Mutating a nanobody against a DUF861 domain-containing protein

The target was a DUF861 domain-containing protein from Alphaproteobacteria: MSTKPVIFSKPDVELSPSPITPQWIIEGKPNARNKILSQSEDQTACTIVWDCTGGKFNWYYDFDETVHFIEGSVTIEDGHSPARTLGPGDVIFFPAGSHAVWTVHGYIRKVAFCRKVLPAPIGTLIKGLRAVKHRLSPPKGEDSLMGAN

The starting binder was this nanobody, numbered sequentially and not by an antibody scheme: QVQLVESGGGLVQTGDSLRLSCAASGRTFSIHAMGWFRQAPGKERELVAAIGYRSKFPYYADFAKGRFTISRDNAKNMLYLRMSSLKPEDTAVYYCAAQVTMIQSILEESFDYWGQGTQVTVSS

Co-folded model of the target and the binder:
């Protein structure tokens, strides 16, 4: 009986170009790069390294992203909380569907865990079971969900 | 593991509208972003529009802004491109493409699966 190998990765790997969507750029010419360190077998989750030079831009999140900053400095604004300046050791979570403005102060490097928010079969089952058990069932939904557009 | 099949191309006149469709099949749950590319004879393939899984903020190339609309229906695994005010310069083979890698990039190499293409010809 064989097991799958554990994958080791270091965050100081060489990165490839990953240009920011041009319509998202607010100021400067931020130059972003990334590398996938590992990916789940079903391709619904991954761990990446990403870096970027100075600039200001919007980011619109299609999937959940947990970020651990390892080098540099960035200010994050989400329109809900006061702006925060983050750097090495800080951890931040961007839920799918969120928006943030990034202001990169010269350079930033991060490790990120990304996860697609699926219309869970379990969520669908739970909605059905709750409807039956409670006799009153508001959850229908659109169905919404469609965690995806 | 993912197959993409385009349809809706054809011969139209300047000023007409046309809607392209792309049906995805196979392991469609791994698809994140999708896009339309085009390639005119003697030119490099270029991105037309791209749309994320959540569909809120699509990207459009400059030539497409205001004339083309990308949309997707995740329940049906369909991608669409509505093209209006067509010009002879829009004549090309149009390709549907999909990303299964979780990188938010518009670079052509970030698209992992491609359709065979559908010809659009706009006569003057």

All structures and binding outcomes described here were computed predictions, not measurements.

Trial 1 changed Y to N at position 53 in CDR2 and I to H at position 103 in CDR3. Y53 had made a backbone hydrogen bond to target D62 and leaned on target K116, while I103 lay against target N34 and I36. The pair came out behind in the prediction. N53 kept only the bond, H103 made little contact, and the binder shifted. Lost hydrophobic packing was a likely cause, though neither mutation was tested alone.

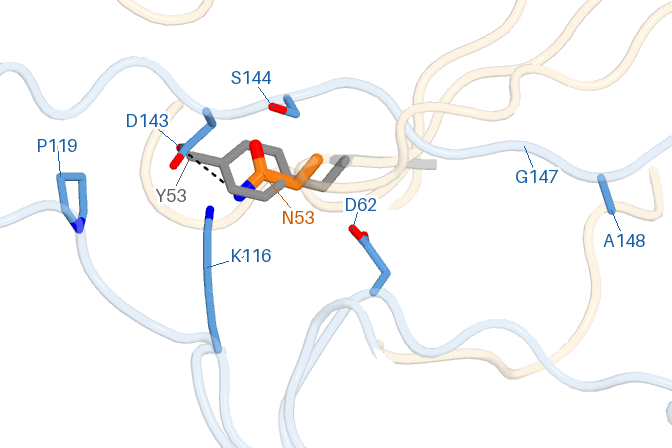
Y to N at position 53, with the old side chain gray, the new one orange, and target residues including D62 and K116 blue. Each close-up shows one of several predicted models, with close polar atoms joined by dashes; the text counts only contacts that most of the models share.

Trial 2 changed S to N at position 30 in CDR1, where serine had only grazed target D42, Q43 and K116. The modelled interaction stayed about the same. N30 hydrogen bonded to the backbone of target D42, perhaps merely replacing a bond to water.

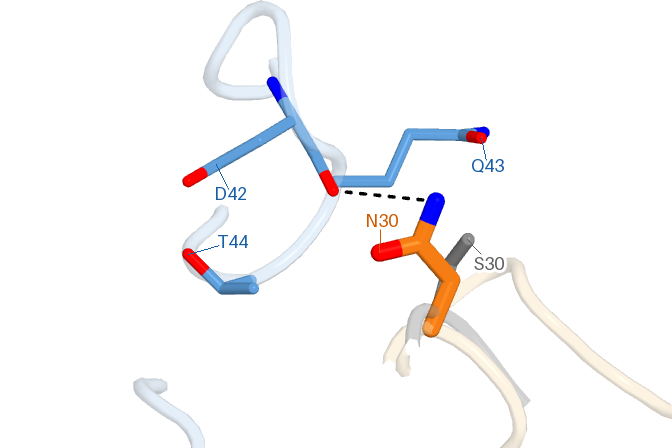
S to N at position 30, with target D42, Q43 and T44.

Trial 3 changed Q to E at position 104 in CDR3. The glutamine had bonded to the backbone of target Y60 and rested on target F63. The modelled interaction got weaker. E104 made a backbone bond to target S18 and touched target W59, but its negative charge lay close to target D62, which probably repelled it.

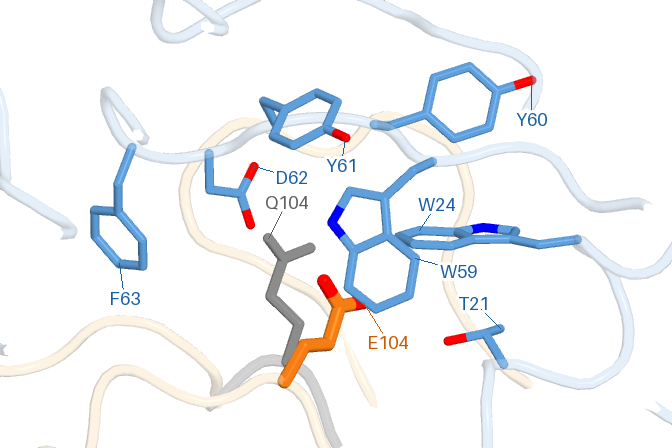
Q to E at position 104, with target W59, Y60, D62 and F63.

Trial 4 changed G to R at position 52 in CDR2, where glycine had scarcely reached target D62. This design came out far behind in the prediction. R52 met target W24 and formed a salt bridge with D62, but binder Y53 lost its backbone bond to that aspartate, and binder R54 and Y59 lost contacts too. Accommodating the arginine apparently cost its neighbors more than the salt bridge returned.

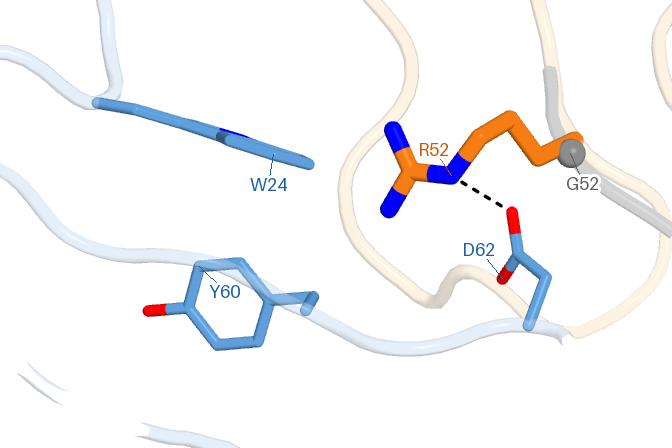
G to R at position 52, with target W24, Y60 and D62.

Trial 5, still on the starting design, changed S to N at position 105 in CDR3. The serine had brushed target S18 and P19. The modelled interface improved, and this became the running best. N105 lay against target S18 and hydrogen bonded to it, suggesting that the longer amide bridged a gap that serine could not.

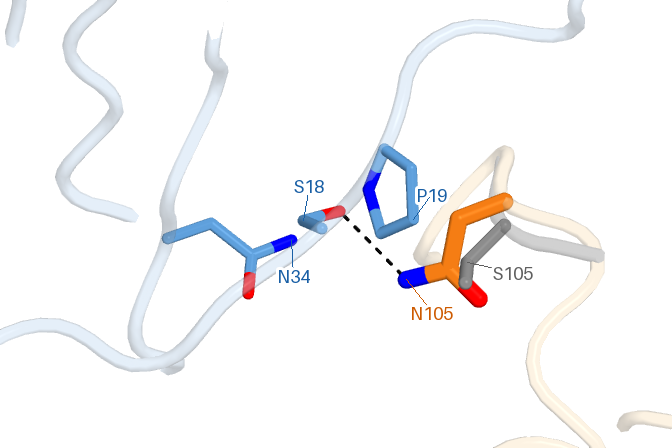
S to N at position 105, with target S18, P19 and N34.

Trial 6 changed I to L at position 31 in CDR1 and G to Y at position 52. I31 had bonded through its backbone to target K116, and G52 had skimmed target D62. The prediction was essentially level, so neither mutation was kept. L31 retained the bond, while Y52 bonded to target T21 and touched target W24. Binder Y53 lost contact with target K116 but kept its backbone bond, so bulk alone probably did not explain the arginine result.

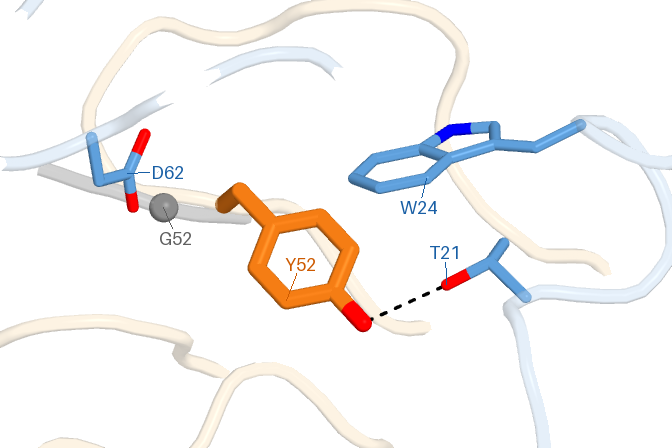
G to Y at position 52, with target T21, W24 and D62.

Trial 7 changed H to N at position 32 in CDR1. In the running best, this histidine had only faint contact with target K116. The modelled interaction got stronger, and N32 was carried forward with N105. It hydrogen bonded to target K116 and settled against target F63, probably because the small amide could position an acceptor for the lysine better than the ring could.

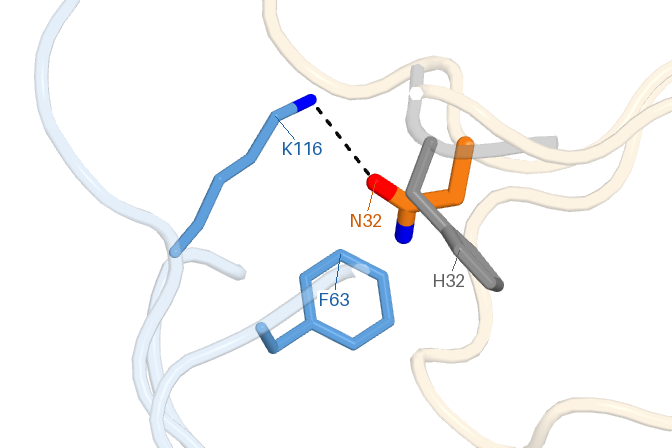
H to N at position 32, with target F63 and K116.

Trial 8 changed I to P at position 31, whose backbone had bonded to target K116. The modelled interface deteriorated. Both this position and binder F29 lost their backbone bonds to that lysine, although binder S30 gained one. Since leucine had preserved the bond, proline's restricted backbone and missing amide hydrogen were the likely trouble.

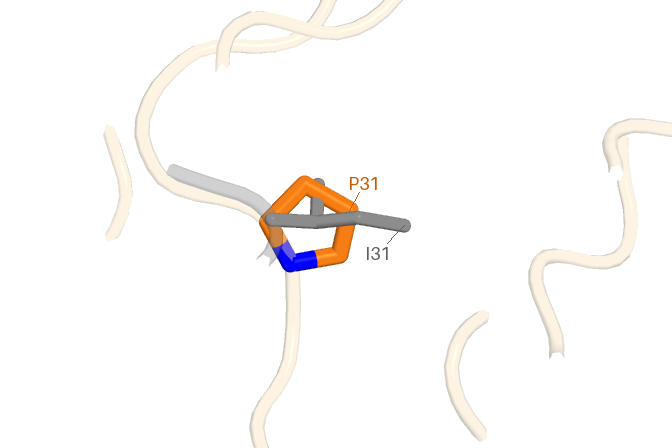
I to P at position 31, with no target residue near enough to draw.

Trial 9 changed M to L at position 102 and N to T at position 105, both in CDR3. M102 had nestled among target T44, A45, C46, F63, C114, R115 and K116, and N105 had bonded to target S18. The modelled interaction held steady, and the running best stood. L102 no longer reached target R115 or K116, while T105 touched target S18 and bonded to the backbone of target P19. Each replacement seemed to preserve its predecessor's role, though opposing effects could have cancelled.

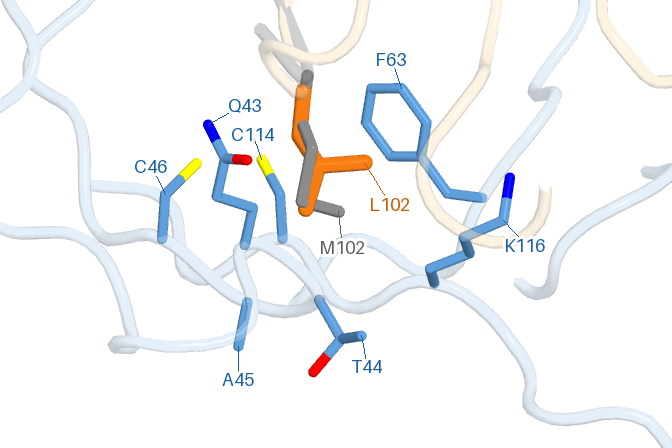
M to L at position 102, with target T44, A45, C46, F63 and C114.

Trial 10 changed R to D at position 54 in CDR2. The arginine had lain against target D62 and A96, bonding to D62 through both backbone and side chain. The mutant came out behind in the prediction. D54 kept the backbone bond but lost the side-chain bond and the contact with target A96. Placing an acid beside target D62 was probably unfavorable again.

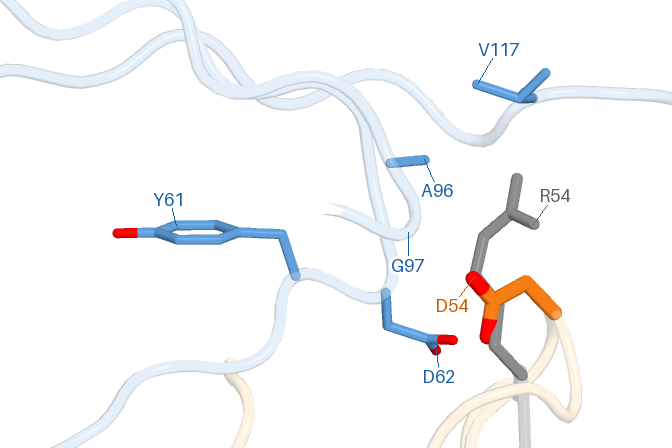
R to D at position 54, with target D62, A96 and G97.

Trial 11 changed K to P at position 56 and F to P at position 57, both in CDR2. K56 had lacked a consistent partner, and F57 had rested on target Y60. The modelled interface improved, and both prolines joined the running best. P56 lay against target W24 and Y60, while P57 touched the same tyrosine and made a backbone bond to W24. Proline rings suit aromatic faces and may also have stiffened the loop, but the separate contributions were unresolved.

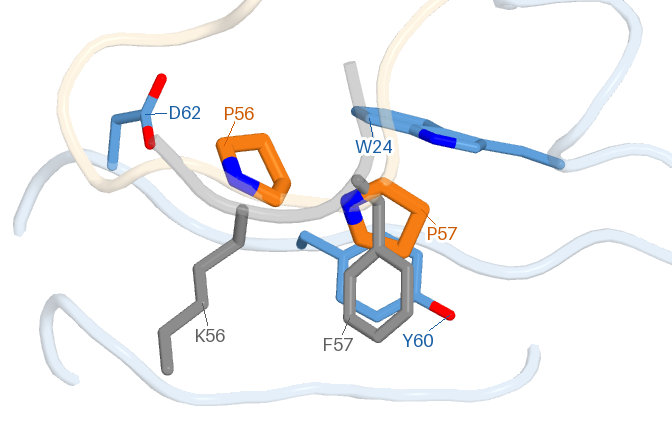
K to P at position 56 and F to P at position 57, with target W24, Y60 and D62.

Trial 12 changed R to T at position 54, where arginine had made a backbone bond to target D62 and touched both it and target A96. Little changed in the prediction, so arginine stayed. T54 kept the backbone bond and added a hydroxyl bond to target D62, suggesting that positive charge was unnecessary here.

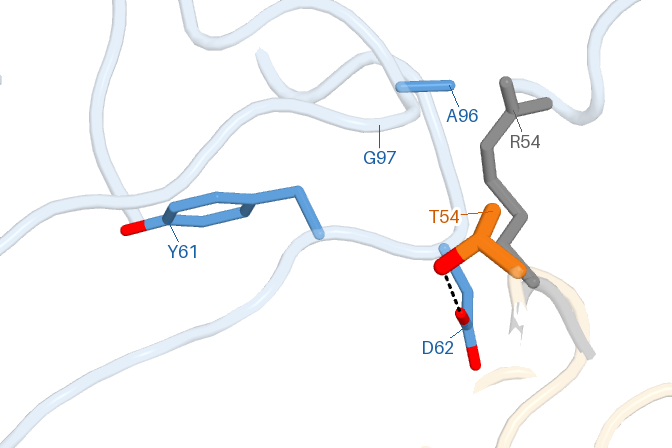
R to T at position 54, with target Y61, D62 and A96.

Trial 13 changed P to L at position 57. The proline had touched target Y60 and bonded through its backbone to target W24. The modelled interaction weakened. L57 kept both contacts and pressed against the tryptophan itself, but binder P56 lost its hold there. The larger, more flexible residue may have displaced its neighbor.

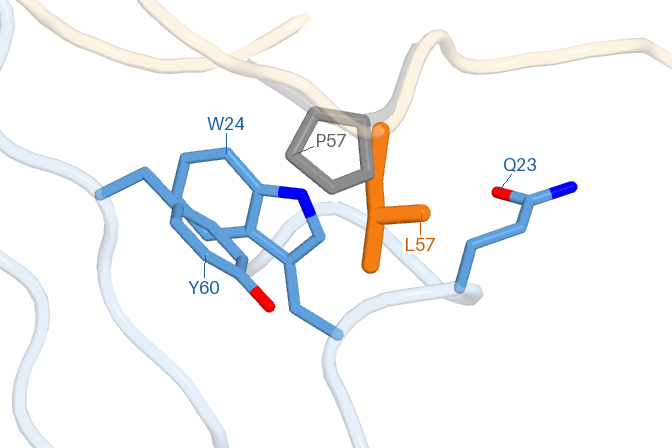
P to L at position 57, with target Q23, W24 and Y60.

Trial 14 changed N to Y at position 32, where asparagine had touched target F63 and bonded to target K116. The prediction put this design behind the running best. Y32 still met the phenylalanine but made no bond to the lysine, which also lost contact with binder Y53. An aromatic ring apparently could not replace that polar link.

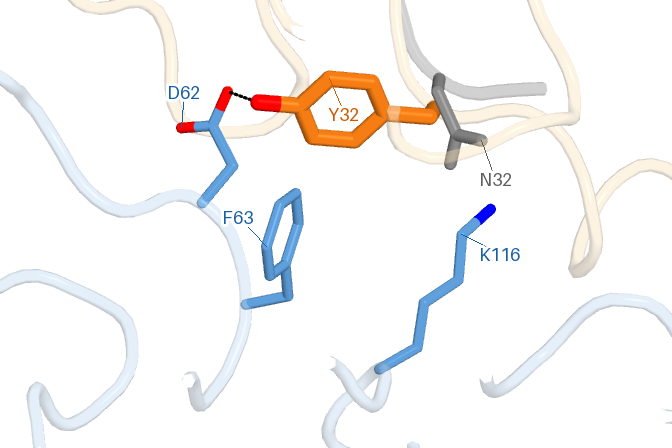
N to Y at position 32, with target D62, F63 and K116.

Trial 15 changed Q to V at position 104. By then the glutamine rested on target W59 without its earlier hydrogen bonds. The modelled interface neither improved nor deteriorated appreciably, and glutamine was retained. V104 only grazed target S18 and W59, supporting the idea that glutamate had suffered from its charge more than from lost contacts.

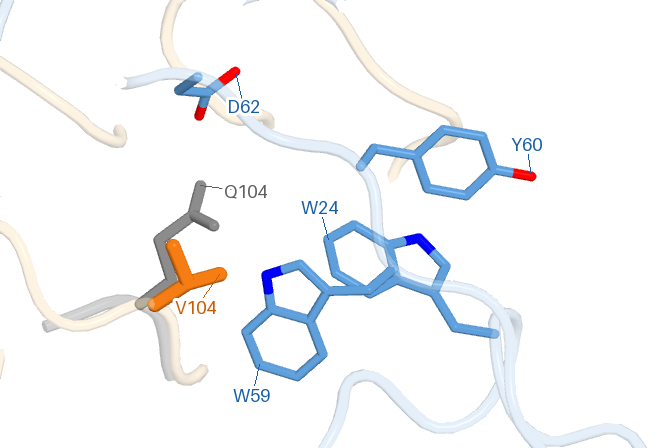
Q to V at position 104, with target W59, Y60 and D62.

Trial 16 changed P to M at position 57 and V to L at position 100 in CDR3. P57 had engaged target W24 and Y60, while V100 had brushed target Q43. The modelled interaction got much weaker. L100 remained a marginal contact, and M57 leaned on target W24 as binder P56 lost it. This echoed leucine at position 57, but the contacts did not explain the larger drop, and position 100 may have contributed.

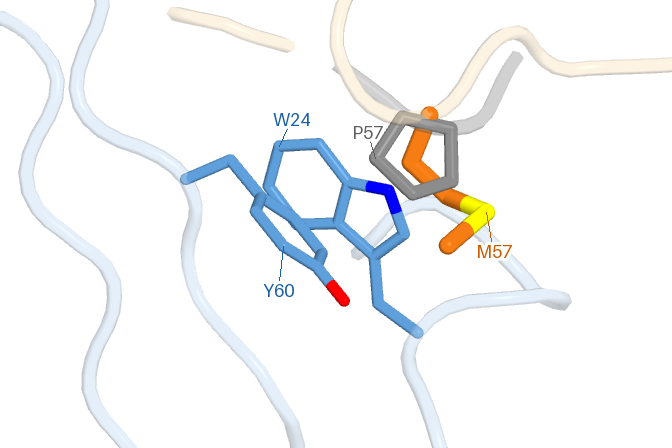
P to M at position 57, with target W24 and Y60.

Trial 17 changed N to F at position 32 and R to E at position 54. N32 had engaged target F63 and K116, and R54 had contacted target D62 and A96. The modelled interface deteriorated. F32 touched target D62 and F63 without bonding to K116, and E54 kept only its backbone bond to target D62. The missing lysine bond, repulsion between acids, or both could have been responsible.

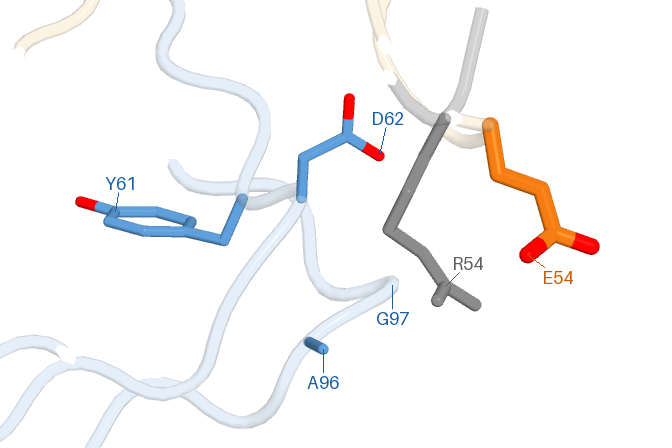
R to E at position 54, with target D62, A96 and G97.

The overall best was the design from trial 11, which carried N32, P56, P57 and N105 and came out far ahead of the start in the prediction: QVQLVESGGGLVQTGDSLRLSCAASGRTFSINAMGWFRQAPGKERELVAAIGYRSPPPYYADFAKGRFTISRDNAKNMLYLRMSSLKPEDTAVYYCAAQVTMIQNILEESFDYWGQGTQVTVSS

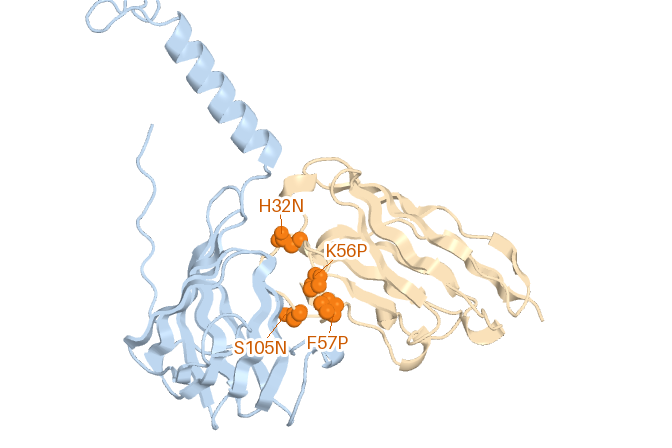
The final complex, with the target pale blue, the binder pale orange, and side chains differing from the start as orange spheres.

The predictions favored a binder with a hydrophobic CDR3 anchor: methionine, or possibly leucine, at position 102 among target C46, F63 and C114, with isoleucine at 103 against target I36. Around it they favored compact polar side chains, with asparagine at 32 bonding to target K116 and asparagine, or possibly threonine, at 105 beside target S18. Paired prolines at 56 and 57 suited target W24 and Y60. Backbone bonds also carried the modelled interface, from binder positions 29 and 31 to target K116 and from 53 and 54 to target D62.

The predictions disfavored acids at binder positions 54 and 104 near target D62, although the neutral replacements tried there were tolerated. They also argued against aromatic rings at 32, proline at 31, arginine at 52, and long aliphatic side chains in place of proline at 57. A new hydrogen bond or salt bridge did not guarantee a predicted gain, especially when neighboring residues lost their own contacts.